Fitting a minibinder to a putative fungal methyltransferase

How can a small protein satisfy both the polar backbone of an exposed strand and the greasy side chains around it? That is the problem posed by this site on a putative methyltransferase domain-containing protein from Sordariomycetidae. Every structure and outcome here is computed, and none is measured.

Target sequence: MPENGPLKRWSDLMVEAGEKSGFSLTTCGQAADMMQNAGFVDIGRIPFKWPINQWPREPKWKEVGQCTEHNFHHGVETMMLALFTRFMGWTREEVVEFSNAVKQEFHDVRKHAYFDLYVTYGRKP

Starting binder, 72 residues: SDVEVEFEVAGNSVIVTVTIDGFTLPPEVLFGSFLYGPQLSFPVRNPDGEEYLIVLSLNMKVKYDDDDDDDD

The binder's fifth strand pairs with the target's backbone from Asp116 to Lys124, while its first strand covers target Phe48, Trp50 and Leu117. Each mutant is made from, and compared with, the best design so far, called the parent sequence. Swaps are always in the binder, and residues with three-letter names are the target's unless assigned to the binder.

1. What follows from P38V, K63L and D67E? In the binder's loops, Pro38 touches target Leu25, Lys63 lies against target Tyr114 and forms a salt bridge with target Asp116, and Asp67 has no lasting partner. Result: Predicted affinity is about level, so the parent sequence stays. The Leu25 contact and the salt bridge disappear, but the new leucine keeps its backbone hydrogen bond to Tyr114, suggesting that this charge pair is dispensable.

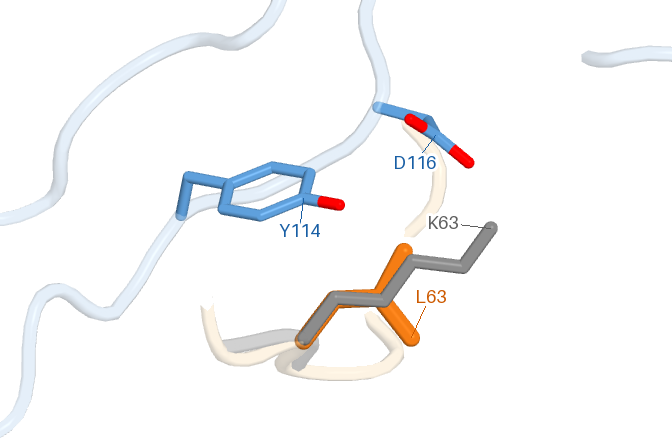
K63L beside target Tyr114 and Asp116, with the old side chain gray, the new one orange and target residues blue. Only one of the repeated predictions is pictured each time, with dashes for its possible hydrogen bonds; the text follows the consensus of the predictions, so the two can differ.

2. How does the pairing strand take Y52W and S57D? Binder Tyr52 rests on target Arg123, and binder Ser57 touches target Cys28 while bonding to the backbone of Tyr118. Result: The mutant ranks about the same and is set aside. Tryptophan also reaches Asp42, Tyr121 and Gly122, while aspartate loses Cys28. The backbone pairing survives, which may explain the tolerance.

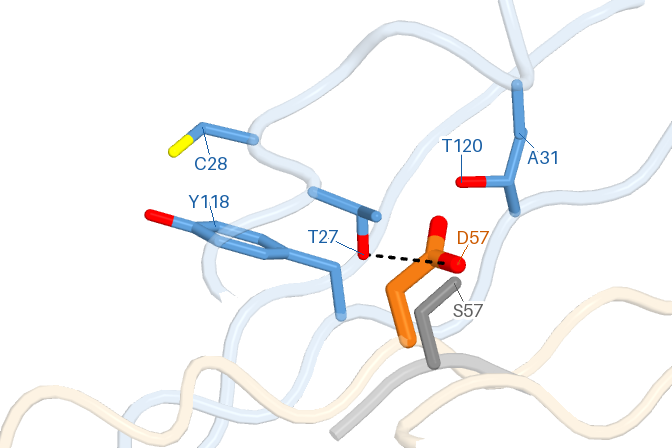
S57D among target Thr27, Cys28, Ala31, Tyr118 and Thr120.

3. What do E6R and F7Y do in the first strand? Binder Glu6 only grazes target Lys60, whereas binder Phe7 sits among target Phe48, Trp50, Trp61 and Leu117. Result: The modelled interface deteriorates, and both swaps are dropped. Tyrosine keeps the same neighbours and arginine finds no regular partner, so the contacts give no clear explanation. A hydroxyl may be costly in this nonpolar patch, though the charge reversal could also be responsible.

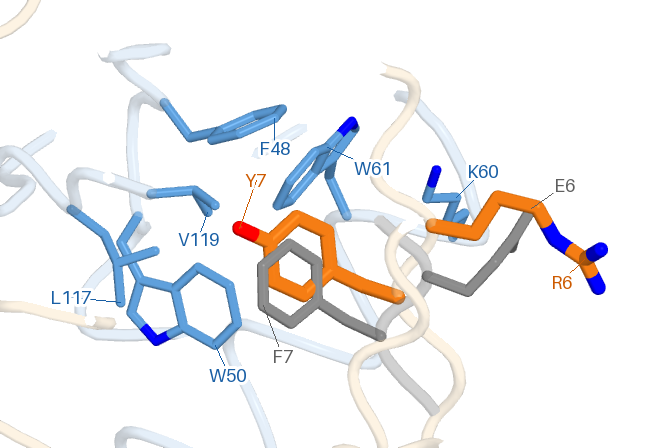
F7Y and E6R near target Phe48, Trp50, Lys60, Trp61 and Leu117.

4. Do N12S, E50L and K61L make a difference? Binder Asn12 has a backbone hydrogen bond to target Asn71. Binder Glu50 skims target Arg123, and binder Lys61 brushes several residues, including target Val15 and Thr26. Result: Predicted affinity hardly moves, and the parent sequence is kept. Serine preserves the bond, while the leucines settle against Arg123 and against Val15 and Thr26, contacts that are perhaps too peripheral to matter.

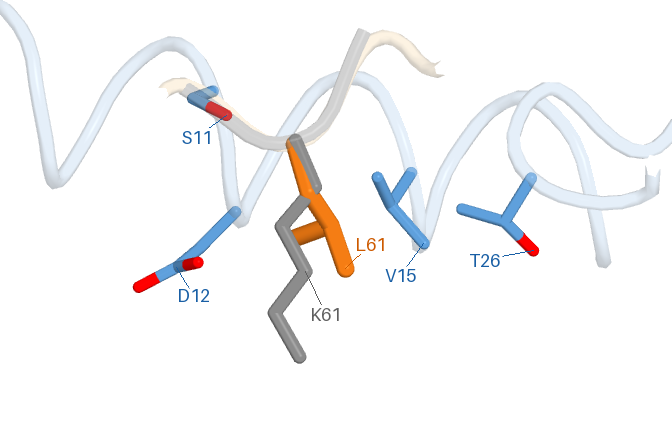
K61L near target Ser11, Asp12, Val15 and Thr26.

5. What comes of D2N and M60R? Binder Asp2 makes no consistent contact, while binder Met60 reaches target Trp10, Leu25, Phe72 and Met79. Result: Predicted affinity rises, and this mutant becomes the parent sequence. Arginine lies along Met14 and Leu25, retaining the backbone bonds to Ser11 and Leu25. The binder's helix gains contacts with Thr68, Asn71 and Leu117, so better seating of that helix is a plausible cause, although neither swap is tested alone.

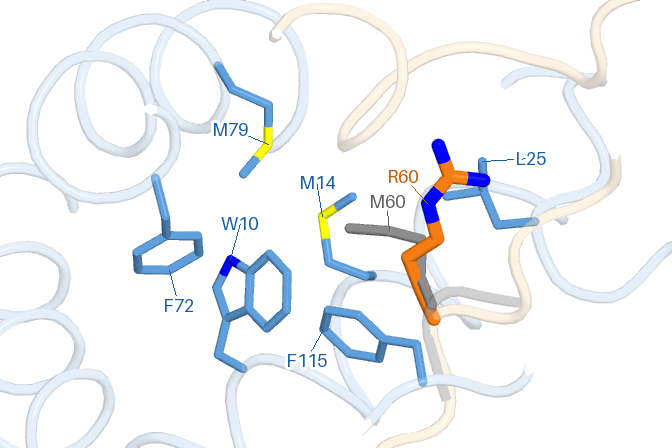
M60R with target Trp10, Met14, Leu25, Phe72, Met79 and Phe115.

6. What happens with F31Y and D71N? In the current parent sequence, neither loop residue stays in touch with the target. Result: This is a better predicted binder, and both swaps carry forward. Neither new side chain gains a regular partner, and binder Asn59 loses its packing against target Asp116, so the contacts leave the gain unexplained.

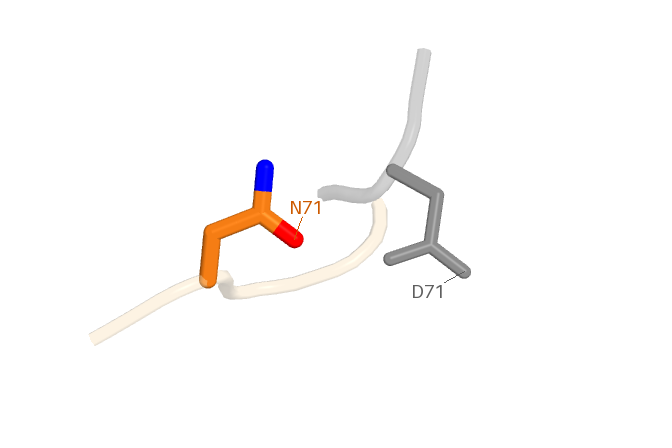
D71N, with the old binder laid onto the new pose and no target residue close enough to draw.

7. How do Y36F, D65S and D70A fare? The binder's helical Tyr36 nestles among target Trp10, Phe72, Gly75, Val76 and Met79, with hydrogen bonding to the target's backbone. Binder Asp65 forms a salt bridge with target Lys49 and touches Trp55 and Tyr114, while binder Asp70 is unengaged. Result: The modelled interface improves, making this the parent sequence. Phenylalanine fills the same pocket without a hydroxyl. Serine gives up the salt bridge but adds a bond to His112, alanine meets Lys49, Pro51, Trp55 and Trp61, and binder Asp68 engages target Arg57. Shedding charge probably helps the tail lie on this partly aromatic surface, but the three swaps share the credit.

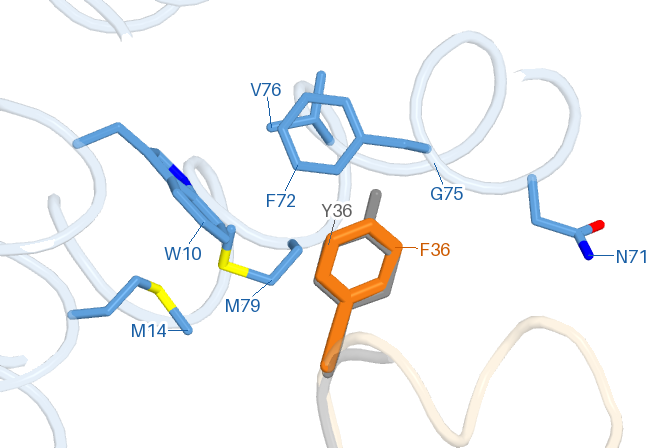
Y36F among target Trp10, Phe72, Gly75, Val76 and Met79.

8. What is the effect of E51D with D67A? Binder Glu51 holds target Lys124 through both backbone pairing and a salt bridge, and binder Asp67 has a backbone bond to target His112. Result: The ranking is essentially unchanged, so neither swap is retained. The shorter aspartate loses the salt bridge, yet both positions keep their backbone bonds, which may be what counts here.

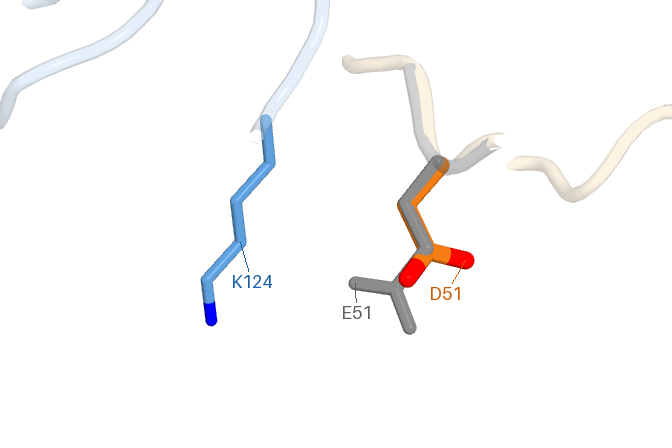
E51D beside target Lys124.

9. Where do E50D, R60L and Y64D lead? Binder Glu50 touches target Arg123, binder Arg60 lies along target Met14 and Leu25, and binder Tyr64 covers target Lys111 and Ala113. Result: Predicted affinity falls, and the parent sequence stands. Position 50 keeps its contact, leucine adds Phe115, and position 64 shifts to Met1. Elsewhere, binder Leu35 leaves target Asn71, binder Ser65 loses a bond to His112, and binder Asp69 approaches the like-charged target Glu58. A more acidic, displaced tail may contribute, but no single swap can be blamed.

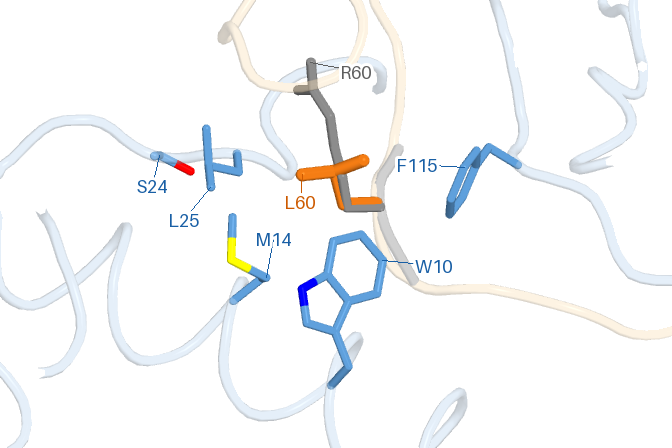
R60L near target Trp10, Met14, Ser24, Leu25 and Phe115.

10. How does the tail respond to D68N and A70V? Binder Asp68 pairs with the backbone of target Arg57, and binder Ala70 touches target Lys49, Pro51, Trp55 and Trp61. Result: The mutant is neither a better nor a poorer predicted binder and is left behind. Asparagine keeps the Arg57 contacts, and valine keeps all but Pro51. Apparently neither the charge at 68 nor extra bulk at 70 matters much.

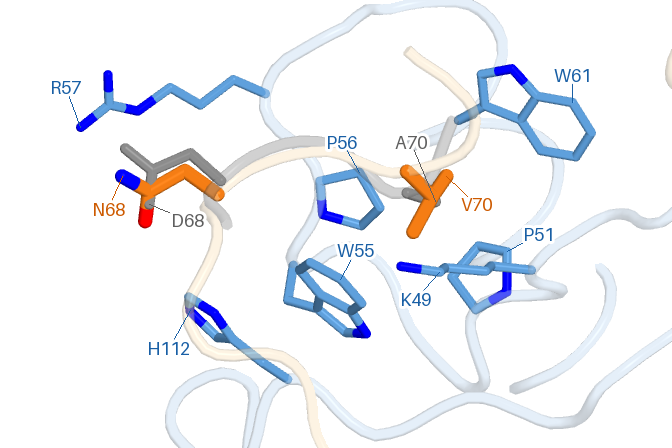
A70V and D68N near target Lys49, Pro51, Trp55, Arg57 and Trp61.

11. What do G32T, Y52T and S65Q bring? The binder's helical Gly32 grazes target Asn71, binder Tyr52 rests on target Arg123, and binder Ser65 lies by target Trp55 and Tyr114 while bonding to His112. Result: The mutant ranks far worse and is discarded. Threonine 52 makes only glancing contact, and the neighbouring binder Ile54 loses target Tyr121. Glutamine bonds to Lys49, but the tail loses bonds to His112 and Arg57. Loosening of both strand and tail could explain the drop, as could a branched threonine straining the helix.

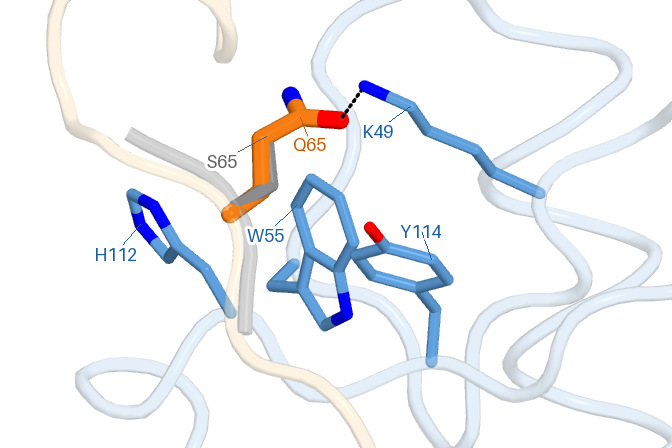
S65Q among target Lys49, Trp55, His112 and Tyr114.

12. Do V62M and Y64V alter the picture? Binder Val62 touches target Leu7, Lys8, Ser11 and Phe115, and binder Tyr64 covers target Lys111 and Ala113. Result: Predicted affinity holds roughly steady, with no change of parent sequence. Methionine extends to Met1, Trp10, Ile52 and Phe106, while the new valine touches only Met1 and binder Ser65 loses target Trp55. Gains and losses may cancel.

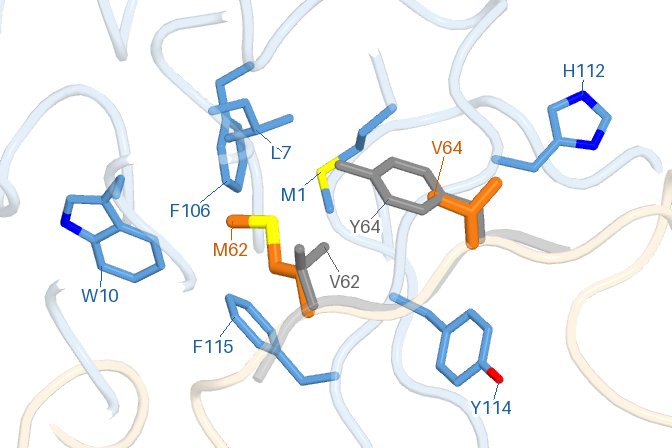
V62M and Y64V near target Met1, Leu7, Trp10, Phe106 and Phe115.

13. What happens when V5M accompanies K63L? Binder Val5 sits against target Phe48 and Val119, and binder Lys63 forms its salt bridge with target Asp116. Result: The pair is expected neither to help nor to hurt, and is not kept. Methionine covers the same nonpolar residues. Leucine again gives up the salt bridge while holding Tyr114, consistent with mutant 1.

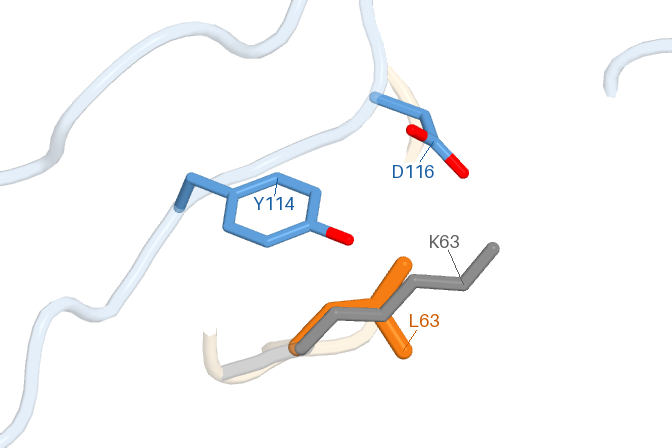
K63L next to target Tyr114 and Asp116.

14. How do V9P, N59L and K63N play out? Binder Val9 touches target Glu63, Val64 and Cys67. Binder Asn59 touches target Thr26 and pairs with the backbone of Asp116, whose side chain engages binder Lys63. Result: The modelled interface is about as good as before, so the parent sequence remains. Proline trades Cys67 for Lys60, leucine adds packing with Thr27, Cys28, Asp116 and Tyr118, and asparagine hydrogen-bonds to Asp116. The preserved backbone pairing probably accommodates these changes.

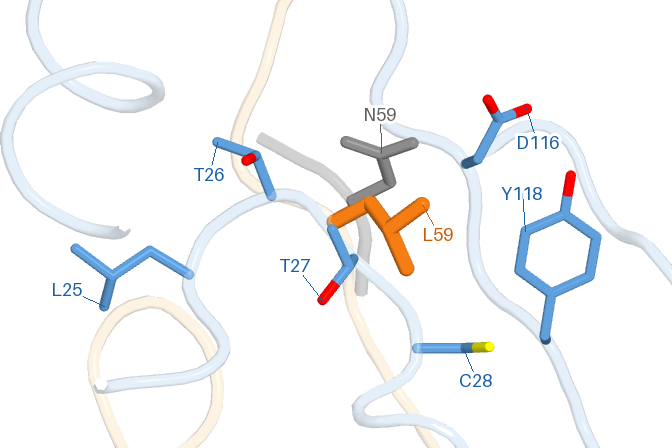
N59L among target Thr26, Thr27, Cys28, Asp116 and Tyr118.

15. What about E51D together with K63D? Binder Glu51 and Lys63 form salt bridges with target Lys124 and Asp116, respectively. Result: The mutant ranks alongside the parent sequence without replacing it. Both bridges vanish, both backbone pairings persist, and the aspartate at 63 adds a hydrogen bond to Tyr114. Even an acid is tolerated there, suggesting that the main chain does the work.

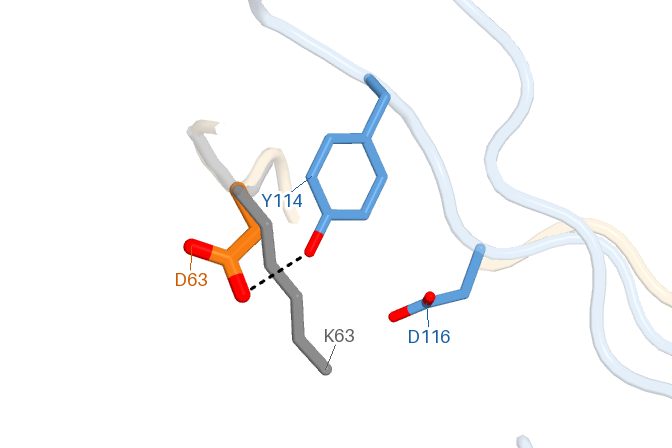
K63D beside target Tyr114 and Asp116.

16. What results from F7N, L53F and L58F? Binder Phe7 contacts target Phe48, Trp50, Trp61 and Leu117, binder Leu53 meets target Met35 and Phe40, and binder Leu58 meets target Trp50, Phe115 and Leu117. Result: Predicted affinity falls sharply, and the swaps are dropped. Asparagine loses Phe48 and Leu117, position 53 keeps its partners, and position 58 loses Phe115. The binder's helix also slips from Thr68, Asn71 and Leu117. A polar amide and an oversized ring sharing the Trp50 patch probably disrupt packing, though their effects are not separated.

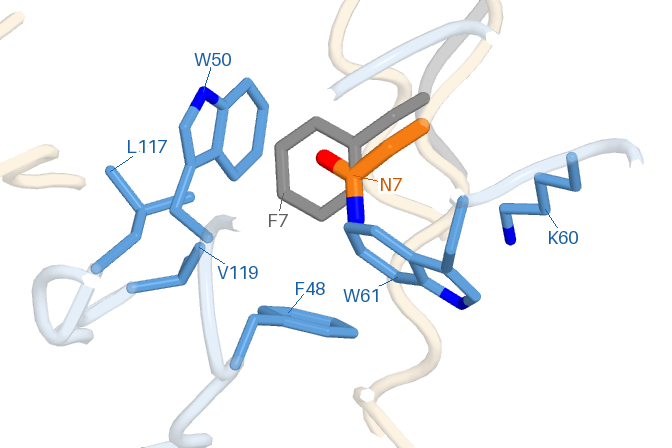
F7N near target Phe48, Trp50, Trp61, Leu117 and Val119.

The best design is mutant 7, carrying D2N, F31Y, Y36F, M60R, D65S, D70A and D71N. It ranks far better than the start, and its interface is predicted with confidence.

Final sequence: SNVEVEFEVAGNSVIVTVTIDGFTLPPEVLYGSFLFGPQLSFPVRNPDGEEYLIVLSLNRKVKYSDDDDAND

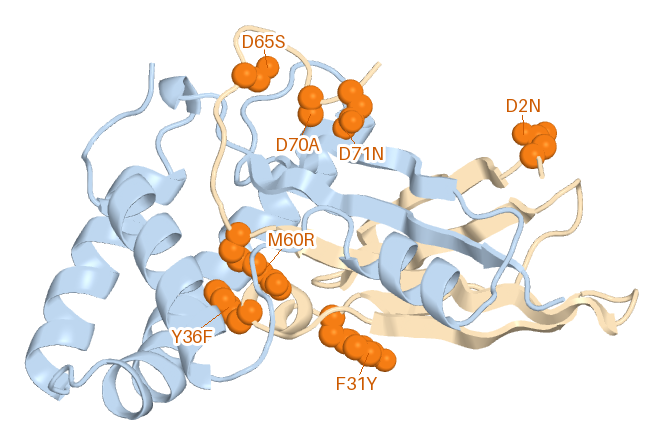
The final complex, with the target pale blue, the binder pale orange and side chains that differ from the start shown as orange spheres.

What does this target want? The predictions favor a binder strand paired along target Asp116 to Lys124, with nonpolar side chains at binder positions 3, 5, 53 and 55. They favor phenylalanine at 7 and leucine at 58 over target Trp50 and Leu117, an aromatic ring at 36 beside Trp10 and Phe72, arginine at 60 along Met14 and Leu25, and an aromatic residue at 52 against Arg123. In the tail, they favor small uncharged residues at 65 and 70 near target Trp55, while the salt bridges from 51 and 63 appear optional. The changes to avoid, each seen only in combination, are polar groups at 7, extra bulk at 53 and 58, threonine at 32 and 52, glutamine at 65, and aspartate at 50 and 64 together with leucine at 60.